# Redesigning a minibinder against a bacterial PIN domain-containing protein

The target, a bacterial PIN domain-containing protein: MTRLILDAGALVAWERADRSMVAALEVAQRYRLDLRTTGIVVAQVWRDPAGRQARLARLLAAVDIVAVDEALGRRAGELLGMTGTSDAVDATVVAVAATGDRVLTSDVGDIERLASAAGLALHVTRC

The starting binder, 69 residues long: SIEELFKKALKLFRESGNTDDVSAIVDVLVEAGILTESSAFEVALFIVQNYNGDEPESVKEILEFIKKN

Computed backbone of the complex, before any changes:
Amino acid sequence: MTRLILDAGALVAWERADRSMVAALEVAQRYRLDLRTTGIVVAQVWRDPAGRQARLARLLAAVDIVAVDEALGRRAGELLGMTGTSDAVDATVVAVAATGDRVLTSDVGDIERLASAAGLALHVTRC
Amino acid sequence: SIEELFKKALKLFRESGNTDDVSAIVDVLVEAGILTESSAFEVALFIVQNYNGDEPESVKEILEFIKKN
């Protein structure tokens, strides 16, 4: 079962109706990839619940948003320690991934470094 | 020919801006066994990110990418 994991850059691009991102997500739904992100990624992009982000809200309703509990937080922290890096949000993106998953990110190099530390073979695509 | 079908679908995409035309040709390539379902998403993504109807080279780049996948 293949997932498409979205970081904040992907969500922002969707929200502004970026043509390439809209096309990517339409294709993902056509090929039945499960969409995933983490609650802390949502915190990076969600600001106005009063309907001003209705477009983003519609995407998020179709996304499996993984809560950042203690177990996920510890896994993310271990990845940061192994890589000597400090972007905890990127680390949660990798921590919810499995080998064979696809990641849409604006930070390909950071995600690939974390994936290597996690021992995961991910398909990472810049958005 | 597959190349002719591909160019026709891209012409429709250029005229309409509708990504359904790209997805339709990728679906045909999967049904024909030229692409796997696992590579179909990557090919469709590559097409919509790299196709520039004003640049003749973009069709060549996309066809080369399809051959690799």

The site centres on a target helix running from R19 to Y31, whose small and hydrophobic residues A23, A24, V27 and A28 lie beside charged E26 and R30. Target strands add L4, R102, L104, H123 and T125, and loops add L33 and C127. The starting binder meets this surface with helices 2 and 3. All structures and outcomes here are computed, not measured.

Each trial modifies the baseline, the best design so far.

## Trial 1: V26Y, F41Y, L45M

These changes give a large predicted regression from the starting design, which remains the baseline. Originally, binder V26 rests on target Y31, F41 sits among target L4, V27, A28, L33 and R102, and L45 covers target A24 and T125. The variant cannot be placed reliably. The tyrosines may crowd the interface, but no change is isolated.

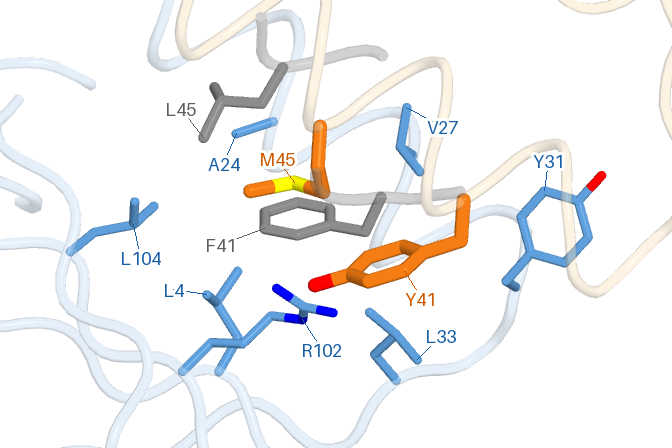
F41Y and L45M near target L4, A24, V27 and Y31, with old side chains gray, new ones orange and target residues blue. In every panel, a dashed line is a polar contact in that particular model; the description keeps to bonds found in a majority of the models.

## Trial 2: D27S, S38E, F41H

Carrying these changes, the binder is about unchanged in predicted binding, and the baseline stays. Position 27 loses its salt bridge to target R30, and position 38 its backbone hydrogen bond to target R102. H41 lies against target T2, Y31 and L33 and hydrogen-bonds to T2. This ring, plus new helix 3 packing on target A24 and V27, may offset the losses.

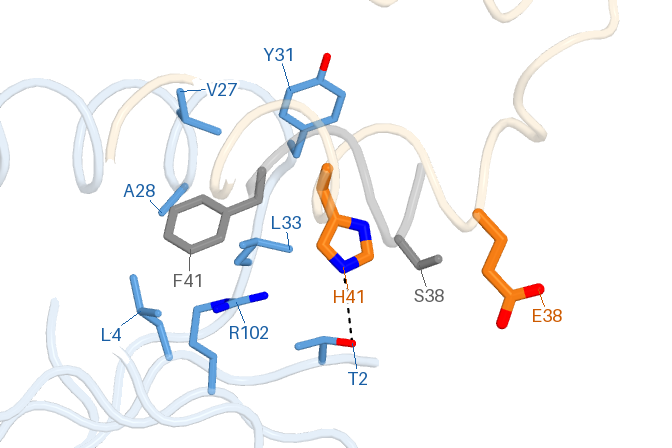
F41H and S38E near target T2, Y31, L33 and R102.

## Trial 3: Q49M

There is reason to expect that Q49M makes binding much stronger, and it enters the baseline. The helix 3 glutamine only grazes target S20, T125 and R126, whereas methionine settles against S20, T125 and C127. A flexible, nonpolar chain probably fills the space between the target's helix and strand without the cost of burying an amide.

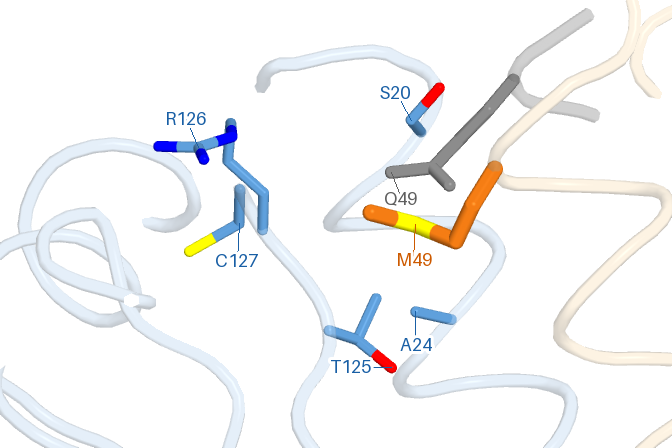
Q49M near target S20, T125 and C127.

## Trial 4: F41H, E42K, L45Q

This combination seems to diminish predicted affinity sharply and is dropped. No dependable bound structure emerges. Lysine puts a positive charge where binder E42 paired with target R102, and glutamine puts a polar group where L45 met target A24 and R102. Since F41H was tolerated in trial 2, these two are the likelier causes.

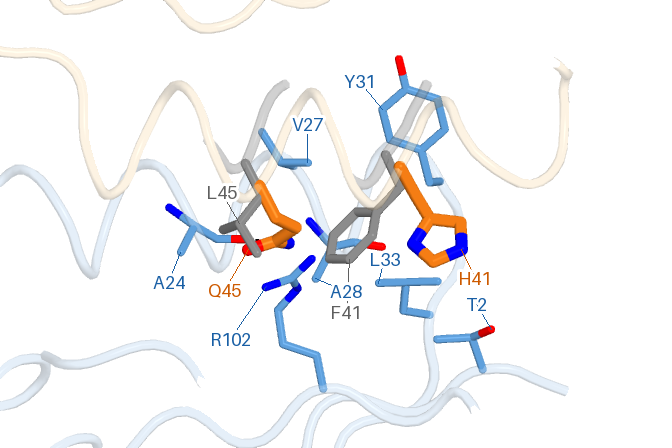
F41H and L45Q near target A24, V27, Y31 and R102.

## Trial 5: T19Y, F41R

Checked in silico, this pair looks like a large downgrade, so the baseline stands. In helix 2, Y19 reaches target R30 but lacks threonine's hydrogen bond to target E26 and its contact with A23. R41 keeps target Y31 and L33 but leaves V27 and A28. A charge probably suits that hydrophobic patch poorly, though either change could be responsible.

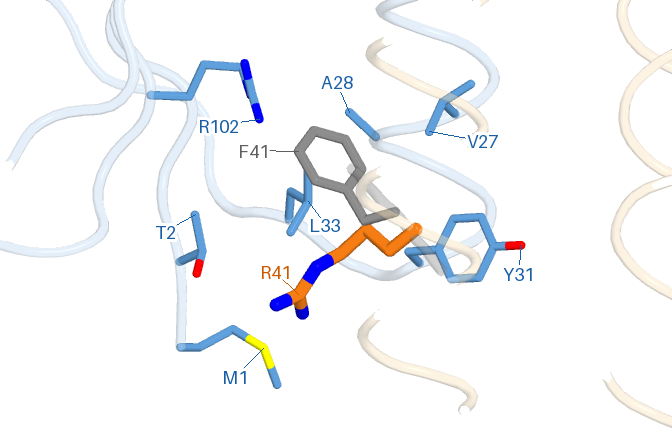
F41R near target V27, A28, Y31 and L33.

## Trial 6: E42D, F65W

The prediction for this pair is an improvement, and both changes carry forward. The shorter aspartate keeps the salt bridge to target R102 and adds a hydrogen bond to target H123. In helix 4, tryptophan just reaches that histidine, where phenylalanine had no stable contact. Binder S38 also gains hydrogen bonds to target R102. Either change may tighten the fit along the strands.

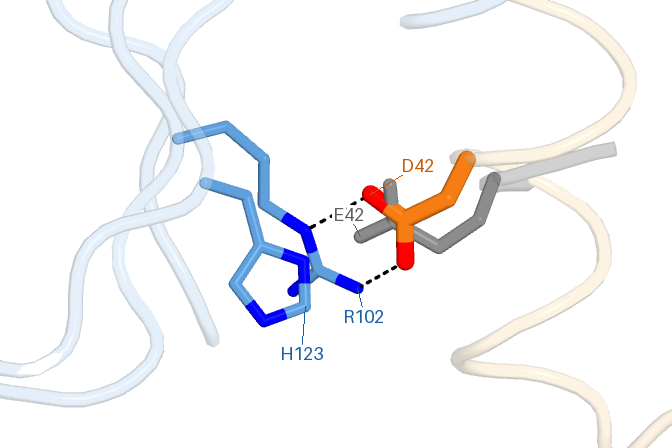
E42D beside target R102 and H123.

## Trial 7: Y51P

With Y51P, the binder is greatly impaired in modelled binding, and tyrosine stays. This loop residue leans on target R19, while proline merely brushes target S20. Proline also restricts the backbone and removes its amide hydrogen, so a distorted loop may matter more than the lost contact.

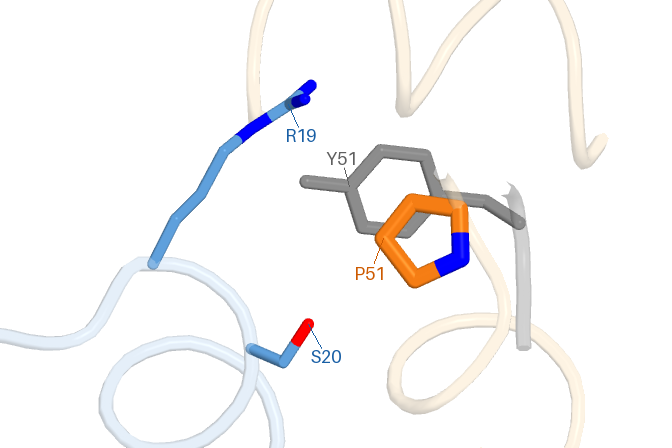
Y51P near target R19 and S20.

## Trial 8: R14K, S16T, F46L

These changes are expected to strengthen binding, and all join the baseline. Their own contacts do not explain why. In helix 1, position 14 keeps its backbone hydrogen bond to target R19, and position 16 still skims that arginine. Position 46 in helix 3 has no steady partner before or after. Elsewhere, binder D42 gains packing on target R102 and W65 on target H123, while Y51 loses its packing on target R19, suggesting a subtle repositioning.

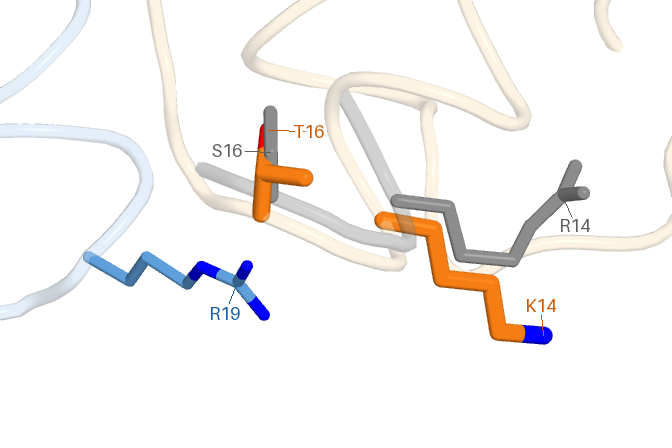
R14K and S16T beside target R19.

## Trial 9: F13L, L45T

This pair appears to lower computed affinity greatly and is discarded. In helix 1, F13 contacts target A23 and makes a backbone hydrogen bond to target R19; leucine does neither. Binder L45 fits against target A24, L104 and T125, whereas the shorter, polar threonine scarcely reaches V27, L104 and T125. Lost hydrophobic coverage at either position is a plausible cause.

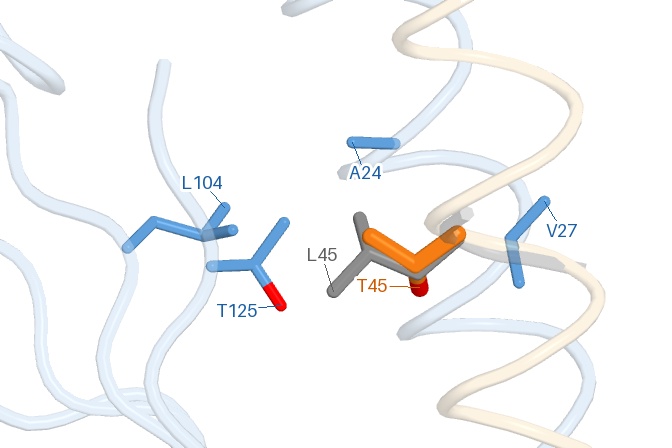
L45T near target A24, V27, L104 and T125.

## Trial 10: W65S

In silico, W65S looks like a major downgrade, so tryptophan is retained. Its broad ring lies against target H123, and serine makes no lasting contact. This single change shows that position 65 matters to the prediction, perhaps through ring packing, perhaps also by supporting helix 4.

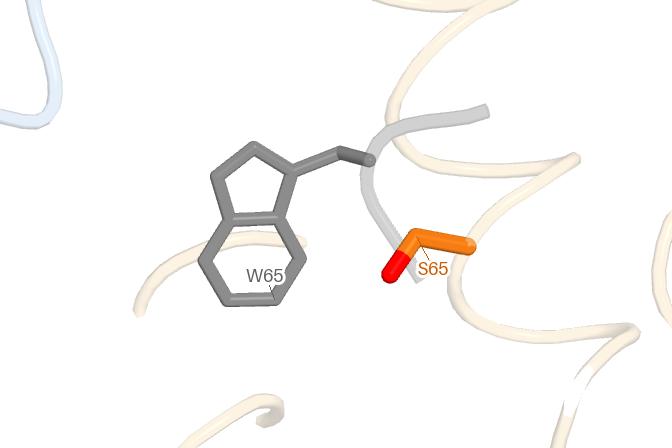
W65S, with the old binder laid onto the new pose and no target residue close enough to draw.

## Trial 11: D21N, S39Q

The predicted result is essentially no change, and the baseline is kept. Neither position 21 in helix 2 nor position 39 in helix 3 engages the target steadily, before or after, which probably explains why these polar swaps are tolerated.

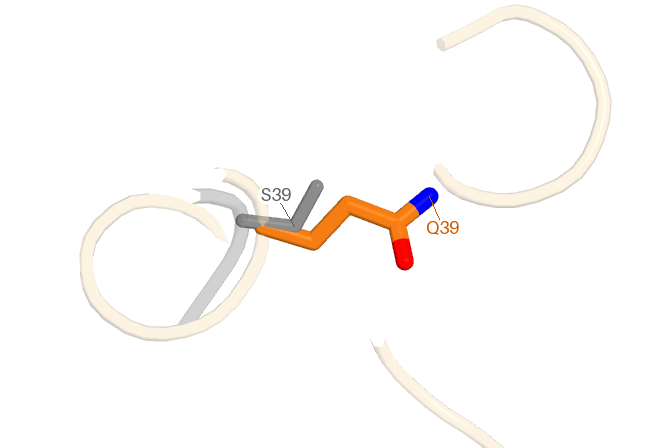
S39Q, with no target residue close enough to draw.

## Trial 12: K14D, F41R, V48T

Carrying this set, the binder is severely impaired in predicted binding, and the baseline holds. D14 loses the backbone hydrogen bond to target R19. R41 retains target Y31 and L33 but gives up L4, V27, A28 and R102. T48 preserves valine's contacts and adds target V27. The echo of trial 5 casts suspicion on arginine, without isolating it.

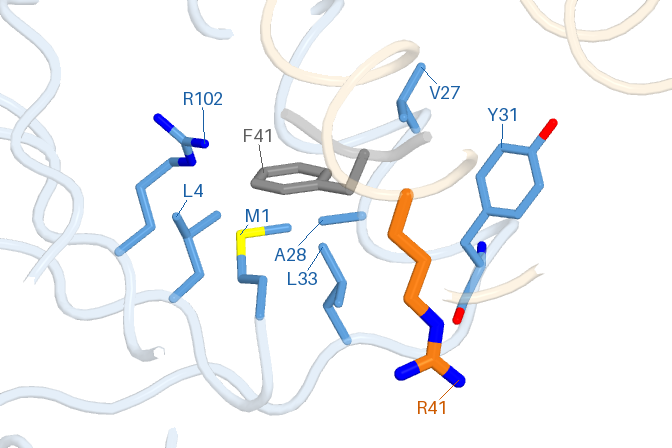
F41R near target L4, V27, Y31, L33 and R102.

## Trial 13: E15A, S23T

Binding is expected to be neither stronger nor weaker with this pair, which is not adopted. Position 15 in helix 1 stays at the fringe of target R19. In helix 2, T23 keeps serine's hydroxyl and hydrogen bond to target R30, and adds packing on target Y31. The loss of binder D20's salt bridge to target R30 may cancel any gain.

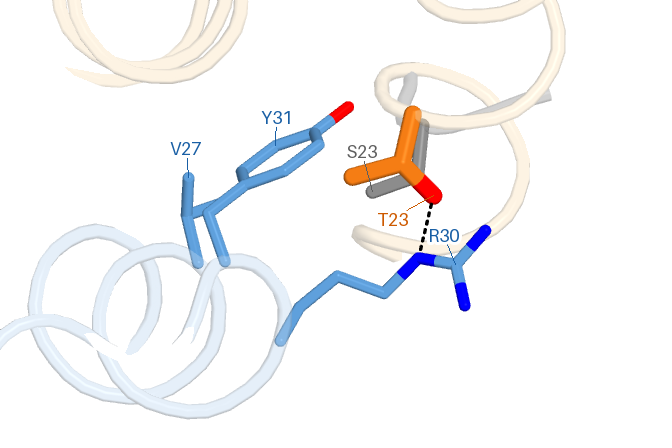
S23T near target V27, R30 and Y31.

## Trial 14: E15L, D27V

These changes seem to reduce modelled affinity steeply and are left behind. Leucine, like glutamate, hardly meets target R19. Valine cannot make binder D27's hydrogen bond to target Y31, and binder A44 slips off target V27. Serine was tolerated at position 27 in trial 2, so a nonpolar, branched residue there may be the trouble, though E15L could contribute.

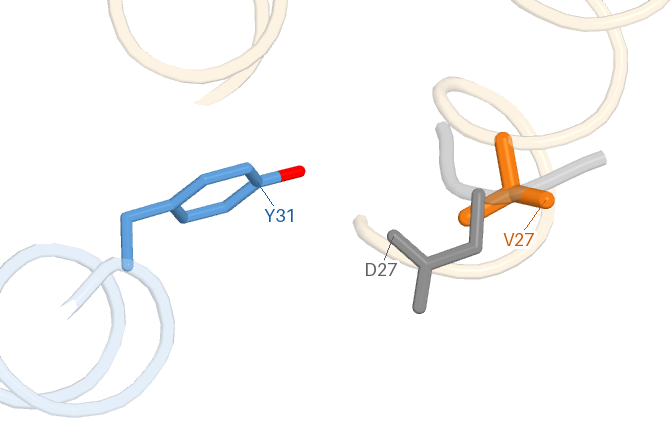
D27V beside target Y31.

## Trial 15: S23N

Checked computationally, S23N looks like a wash, and serine stays. Asparagine still lies against target R30 but loses the hydrogen bond. Binder D20 and D27 also lose their polar links to target R30 and Y31. New packing, including binder M49 on target M21 and L104, may compensate.

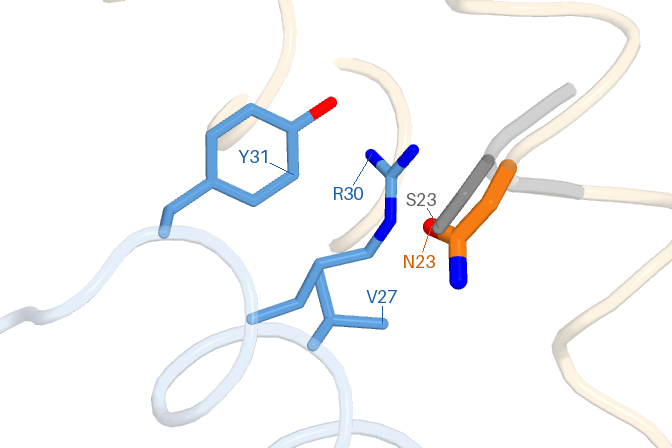
S23N near target V27, R30 and Y31.

## Trial 16: D42S, V48P, M49L

This trio is a large predicted regression, leaving the baseline in place. Serine forfeits the salt bridge to target R102. L49 keeps target T125 but trades S20 and C127 for A24. P48 retains valine's contacts with target S20, A23 and A24, yet proline may strain helix 3. Any of these could contribute.

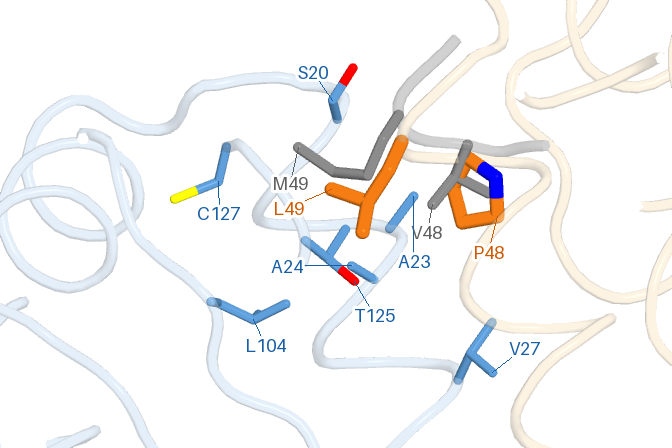
M49L and V48P near target S20, A24, T125 and C127.

## Trial 17: T19V

With T19V, predicted binding is impaired, so threonine remains. Valine has a similar shape and still contacts target A23, E26 and V27, but lacks the hydroxyl that bonds to E26. That bond probably helps, although binder D42 and W65 also lose packing on target R102 and H123.

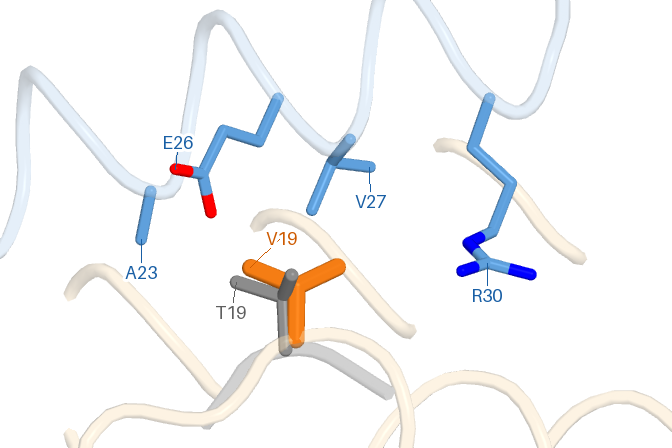
T19V near target A23, E26, V27 and R30.

## The final design

The best design is that of trial 8, carrying R14K, S16T, E42D, F46L, Q49M and F65W. It is predicted to bind far better than the start, with a confidently modelled interface.

Its sequence: SIEELFKKALKLFKETGNTDDVSAIVDVLVEAGILTESSAFDVALLIVMNYNGDEPESVKEILEWIKKN

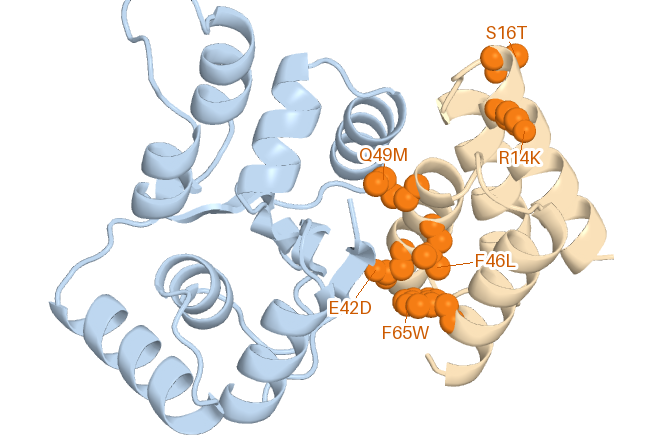
The final complex, target pale blue and binder pale orange, with side chains that differ from the start as orange spheres.

## What this target wants from a binder

The predictions favor a hydrophobic face on helix 3: F41 against target V27, Y31 and L33, L45 against target A24 and L104, V48 over target A23, and M49 reaching target T125 and C127. Single changes support methionine at 49, a large aromatic at 65 beside target H123, and a hydroxyl at 19 for target E26.

Around that face, the favored design keeps an acid at 42 for target R102, F13 near target R19 and A23, and polar residues at 23 and 27 facing target R30 and Y31. Binder positions 21, 23 and 39 tolerate the polar swaps tried.

The predictions disfavor proline at 51, serine at 65 and valine at 19. With less certainty, because the changes came in groups, they also disfavor arginine at 41, lysine or serine at 42, polar residues at 45, proline at 48 and valine at 27.